Client: The target is a fimbrial chaperone from Escherichia.

Its sequence: MSCRLQFRTRIKLFYRPAGLKGDIKSSPGELRFTRNGKQIKIDNPTVFNITFSDVFINGHEIEKSGMVPAKGSLNINLPAGVNSASQIKYNTINDFGSSGEYLTREIN

My starting 88-residue minibinder: PSLFQEIISRIVKASVEVIKEYGDPGKETVLDIEITFKLDENGNLTVKVVVNGIELFELFLSGKLSREEVIRRVIERYREELIKLLLQ

Predicted starting complex, target first:
């Protein structure tokens, strides 16, 4: 078996088809938040992937907030000791890598 | 230089066509692309492209490619051209 060189590279990107319907600027505000026990389910009804910058629940910053896929969902864990979670405060990363304005939504 | 560039153009075009058909035309798709380059002792290059865990194609490119050419030109150029065409 003769192989002089093997190299792997990985690329992670969002593929956005041409003519995609929707308003990307308003999409972060369309997220919906539902409590399920010690988790918060985040539903993204939009056709755009939405990447969090900062996320706060009951004044506690949530680490590893991640990304909510287009037409998909994400579950995040409430911090230990947080029993009251009626609102979530967050902002998202735009196409240029900048953080947007903070938004506040009800957790239902 | 021209044969080398034609080979890159062919694999980039094939990659773009398959990736565009893989995605959902109604939403953004998350793509996790893994590209493997294997250079044998005769200077021949094998290129394998996997998207989201699915192998889309494998190409064999004969020629006397050096290790430096593979690292600096094939890998970097392919990545740049692929991203460029997918973002259009």
């Amino acid at each position: 078996m003769s192989c002089r060189l093997q190299f792997r590279t990985r690329i992670k990107l969002f593929y956005r088809p041409a003519g995609l319907k929707g308003d990307i600027k308003s999409s972060p505000g369309e997220l919906r938040f539902t409590r399920n026990g010690k988790q918060i389910k985040i539903d993204n009804p939009t056709v755009f992937n939405i990447t969090f910058s900062d996320v706060f629940i009951n004044g506690h910053e949530i680490e590893k907030s991640g990304m909510v896929p287009a037409k998909g969902s994400l579950n995040i864990n409430l911090p230990a000791g947080v029993n009251s979670a009626s609102q979530i405060k967050y902002n998202t990363i735009n196409d240029f890598g900048s953080s947007g304005e903070y938004l506040t939504r009800e957790i239902n | 230089p021209s044969l080398f560039q034609e080979i890159i153009s062919r694999i980039v075009k094939a990659s773009v066509e398959v990736i565009k058909e893989y995605g959902d035309p109604g939403k953004e798709t998350v793509l996790d692309i893994e590209i493997t380059f294997k250079l044998d002792e005769n200077g021949n290059l094998t290129v394998k492209v996997v998207v989201n865990g699915i192998e889309l194609f494998e190409l064999f490119l004969s020629g006397k490619l050096s290790r430096e050419e593979v690292i600096r030109r094939v890998i970097e150029r392919y990545r740049e051209e692929l991203i460029k065409l997918l973002l259009q």

Where is the site?

Consultant: It follows the target strand from R4 to Y15. The binder's first strand pairs with it, its second helix lies against it, and a binder loop reaches target R16 and V47 to N49. None of these binders has been made or assayed, so all structures and binding effects are predictions. Each mutant is compared with the baseline, the best design so far.

Client: What does R79->H do in the second helix?

Consultant: Predicted binding is about the same. Arginine rests against target I11, while histidine only grazes target T9 and I11, so that packing seems dispensable.

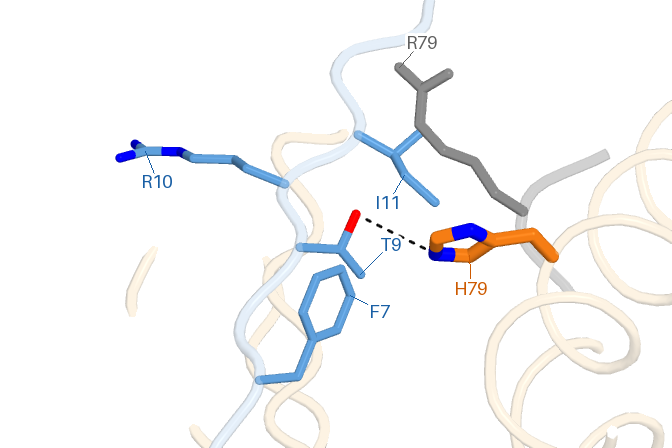
R79->H, with the old side chain gray, the new one orange, and target F7, T9, R10 and I11 blue. Only one of the repeated predictions is pictured each time, with dashes for its possible hydrogen bonds; the text goes by what most predictions agree on, which may be fewer bonds.

Client: And K27->Y in the loop, with D32->Y and F37->I in the strand?

Consultant: The mutant ranks level with the baseline. Y27 keeps lysine's neighbors, Y32 trades a salt bridge to target R10 for packing against target K12 and M67, and I37 retains the backbone hydrogen bond to target F7.

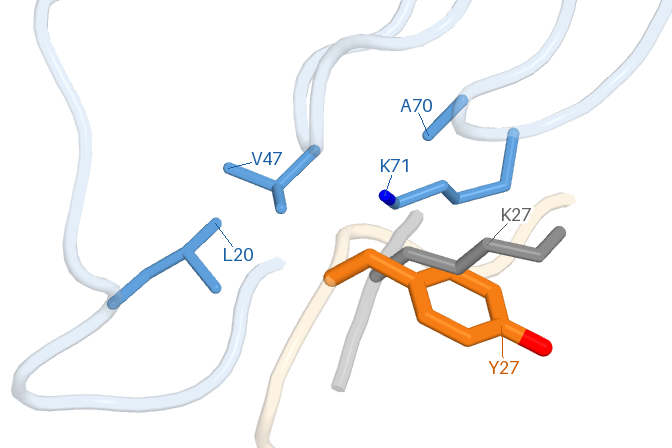
K27->Y beside target L20, V47, A70 and K71.

Client: What about reversing the charge with K27->E?

Consultant: Predicted binding hardly moves. Lysine lies against target V47, A70 and K71, which glutamate merely brushes, suggesting that neither close packing nor positive charge is essential here.

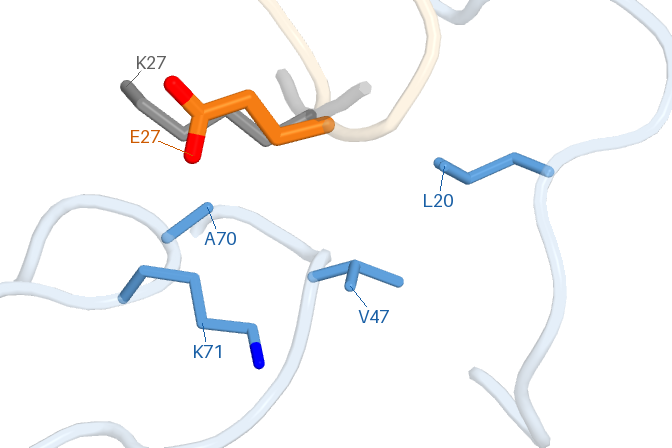
K27->E with target L20, V47, A70 and K71.

Client: And I35->L, midway along the strand?

Consultant: It ranks about the same. Leucine loses the packing against target T9 but preserves the backbone hydrogen bond to it, which may matter more.

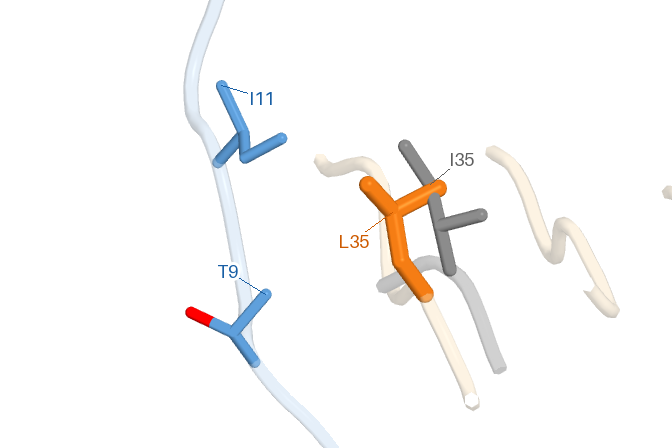
I35->L near target T9 and I11.

Client: Suppose the strand takes V30->E, I35->L and F37->I together?

Consultant: That is a comparable predicted binder. Like valine, E30 touches target F14, and it adds contact with target M67 and a salt bridge to target K12. L35 and I37 maintain the pairing. Packing shifts elsewhere too, with no net benefit.

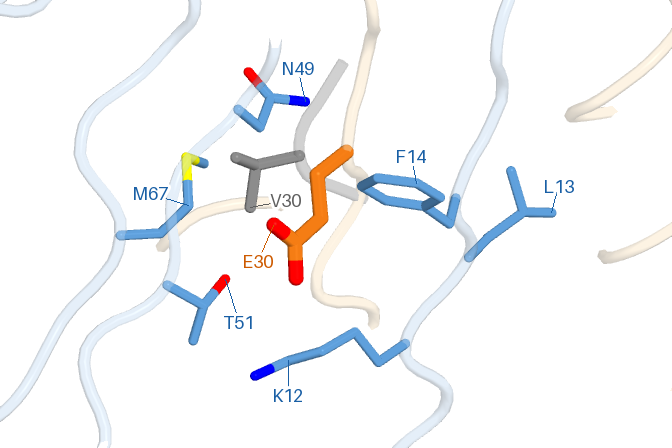
V30->E among target K12, F14 and M67.

Client: What happens with E28->Q in the loop?

Consultant: Predicted binding is weaker. Glutamate forms a salt bridge with target R16 and hydrogen bonds with target V47 and N49. Glutamine is similar in size but neutral, which points to the charge, although the mutant cannot be placed reliably enough to read its contacts.

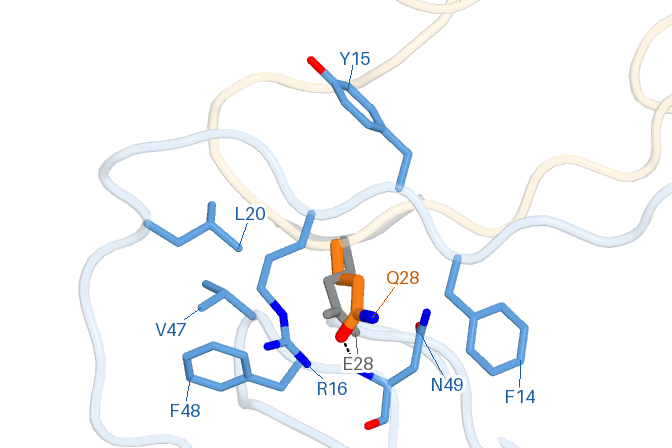
E28->Q with target R16, V47, F48 and N49.

Client: Back in the second helix, how does R79->M fare?

Consultant: The ranking is essentially unchanged. Methionine leans on target T9 instead of I11, so an uncharged side chain appears to serve equally well.

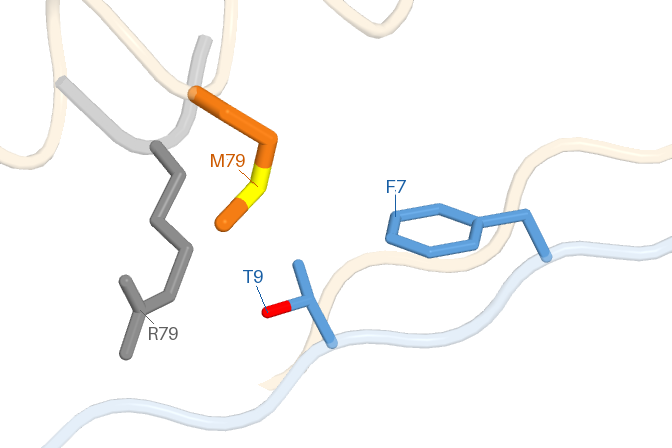
R79->M near target F7 and T9, with the old binder overlaid on the new pose.

Client: And E28->F, V30->H and L31->M, where loop meets strand?

Consultant: This mutant ranks far worse and has no dependable pose. Phenylalanine cannot replace the salt bridge to target R16, a plausible cause. However, V30 and L31, which pack against target F14 and Y15, also change, so no single swap can be blamed.

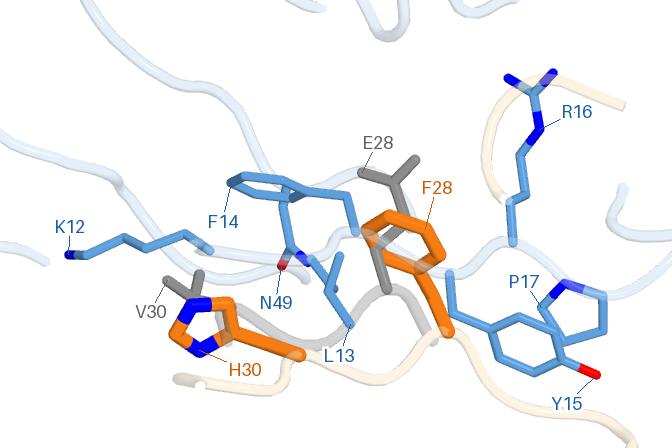
E28->F and V30->H amid target K12, F14, Y15, R16 and N49.

Client: What of E28->Y, with I83->Q and L87->I in the second helix?

Consultant: Together they are predicted to destabilize the complex. Y28 lies against target R16 and hydrogen bonds to target D95, but the salt bridge is gone. Q83 loosens the contact with target I11. I87 gains packing against target L13 and Y15, apparently too little to compensate.

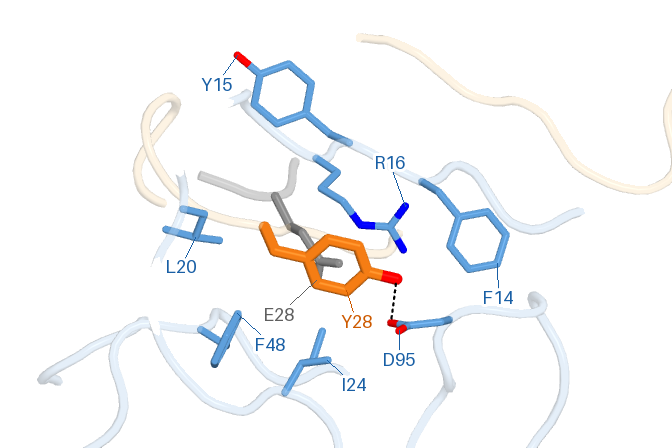
E28->Y with target R16, L20, I24, F48 and D95.

Client: And E28->R alone?

Consultant: Predicted binding is much weaker. The pose is uncertain, but a positive side chain replacing the partner of target R16 would plausibly turn attraction into repulsion.

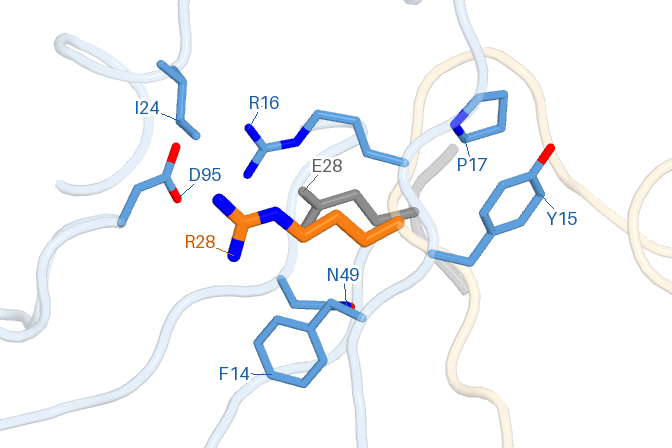
E28->R overlaid on the earlier pose, near target R16, N49 and D95.

Client: What does shortening a strand residue with E34->D do?

Consultant: It is predicted to stabilize the complex and becomes the baseline. Glutamate rests against target R10, whereas aspartate forms a salt bridge with target R8, perhaps because its shorter reach positions the charge better. The binder's first helix also gains contacts with target F7, T9 and I11, while its second helix loses some.

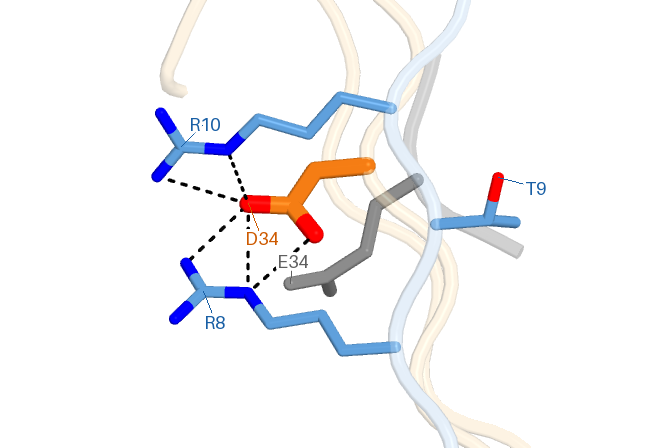
E34->D beside target R8, T9 and R10.

Client: How about K27->Q in the loop?

Consultant: It ranks alongside the new baseline, which stays. Glutamine keeps the packing against target V47 and K71 and gives up target A70, again suggesting a tolerant position.

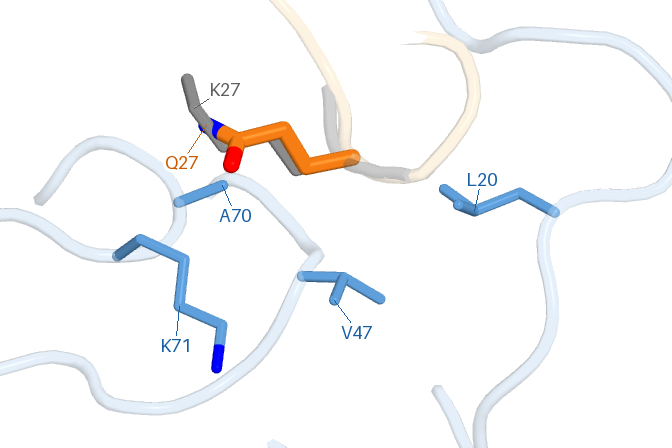
K27->Q near target L20, V47, A70 and K71.

Client: And K20->E in the first helix, E28->N in the loop and T29->V in the strand?

Consultant: That makes a poorer predicted binder. E20 adds a hydrogen bond to target Y15, and V29 keeps its backbone bond there. But N28 only skims target R16, and binder K27 loses its packing, so removing the salt bridge may unseat the loop. The combination leaves this unproven.

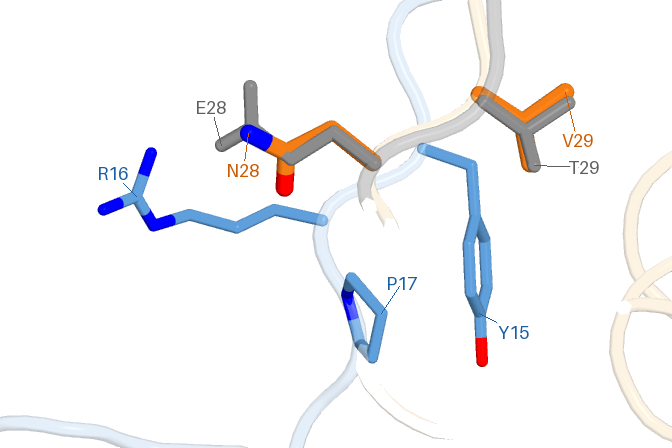
E28->N and T29->V by target Y15, R16 and P17, with the old binder overlaid on the new pose.

Client: What about D32->P within the strand?

Consultant: Predicted binding stays about level. In this baseline aspartate packs against target K12, which proline scarcely reaches. Proline often disrupts strands, and the contacts do not explain its tolerance here.

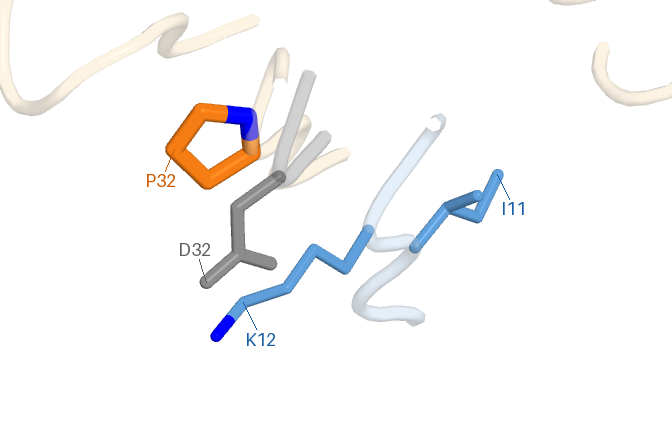
D32->P next to target I11 and K12.

Client: And E28->K in the loop?

Consultant: It ranks far worse, with no trustworthy pose. Like arginine, lysine puts a positive charge where glutamate pairs with target R16. Both cost more than neutral glutamine, which fits repulsion.

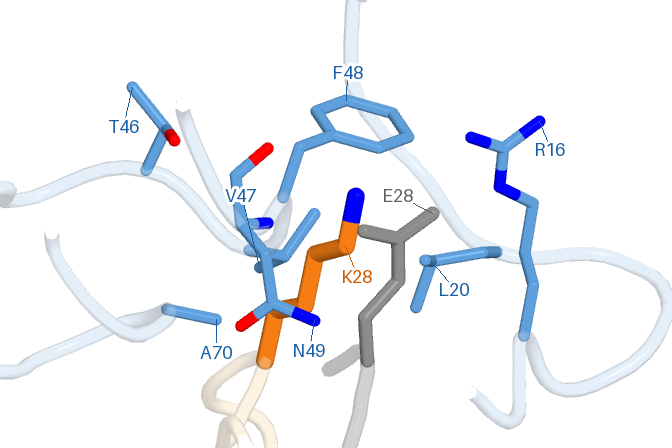
E28->K overlaid on the earlier pose, near target R16, V47, F48 and N49.

Client: What does V30->M do, early in the strand?

Consultant: Predicted binding is stronger, so M30 joins D34 in the baseline. Valine touches target K12, F14 and M67, while methionine touches just F14 and M67. Its longer, flexible side chain may fit that hydrophobic patch more snugly.

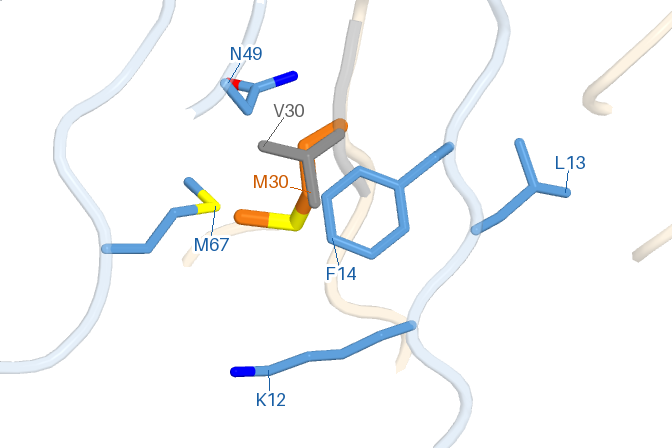
V30->M among target K12, F14 and M67.

Client: And K13->E in the first helix, G26->D in the loop and D34->Q in the strand?

Consultant: This is a better predicted binder, and all three swaps carry forward. Position 13 has no consistent target contact before or after, and position 26 still only brushes target L20 and V47. Q34 exchanges the salt bridge to target R8 for packing against target R10, so that bridge is not essential. Extra negative charge overall might suit this basic site, but no swap can be credited individually.

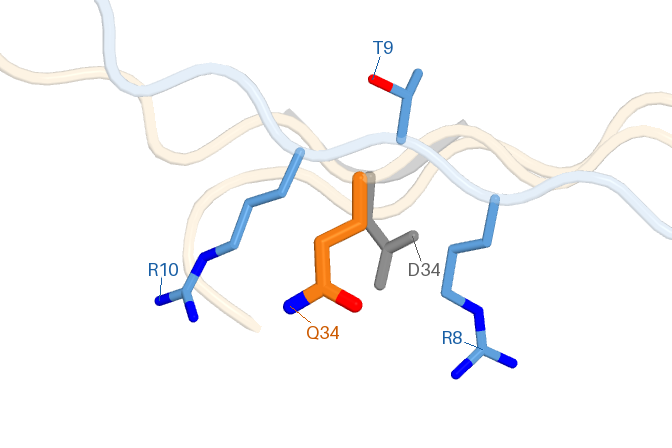
D34->Q beside target R8, T9 and R10.

Client: What about I19->L and K20->D in the first helix, with L39->E in the strand?

Consultant: There is no real change in rank, so the baseline holds. Both helix positions still lie against target Y15, with D20 adding a hydrogen bond. E39 keeps the backbone bond to target L5 and adds one to target R4, without evident gain.

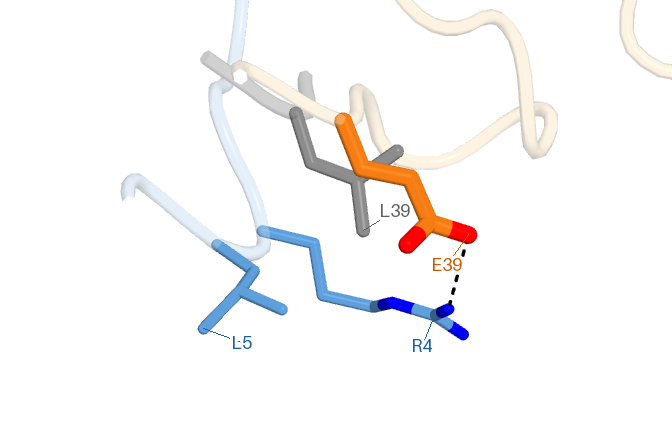
L39->E near target R4 and L5.

Client: And F4->L in the first helix?

Consultant: Predicted binding is much the same, and the swap is not kept. Either side chain packs against target F7, so the aromatic ring seems unnecessary.

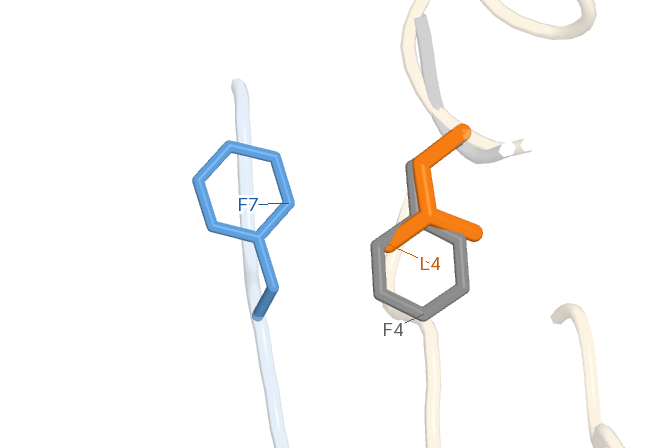
F4->L beside target F7.

Client: Which design comes out best overall?

Consultant: The one carrying K13->E, G26->D, V30->M and E34->Q. It ranks far better than the start, and its interface is predicted with confidence.

Its sequence: PSLFQEIISRIVEASVEVIKEYGDPDKETMLDIQITFKLDENGNLTVKVVVNGIELFELFLSGKLSREEVIRRVIERYREELIKLLLQ

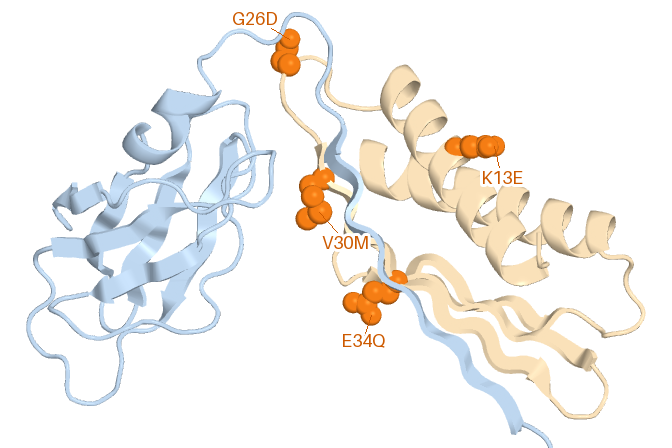
The final complex, with the target pale blue, the binder pale orange and side chains that differ from the start as orange spheres.

Client: So what does this target want from a binder?

Consultant: The predictions favor a strand that pairs with the target backbone through binder positions 29, 31, 33, 35, 37 and 39, preceded by glutamate at 28 to engage target R16 and N49. They favor methionine at 30 against target F14 and M67. At 34, near target R8 and R10, aspartate ranks above glutamate, and glutamine works in combination with E13 and D26. Hydrophobic first-helix residues at 4, 8, 12, 16 and 19 cover target F7, T9, I11 and Y15, while binder positions 27, 32 and 79 accept varied chemistry.

The main thing to avoid is replacing E28, especially with a positive residue. Every mutant lacking it is a poorer predicted binder.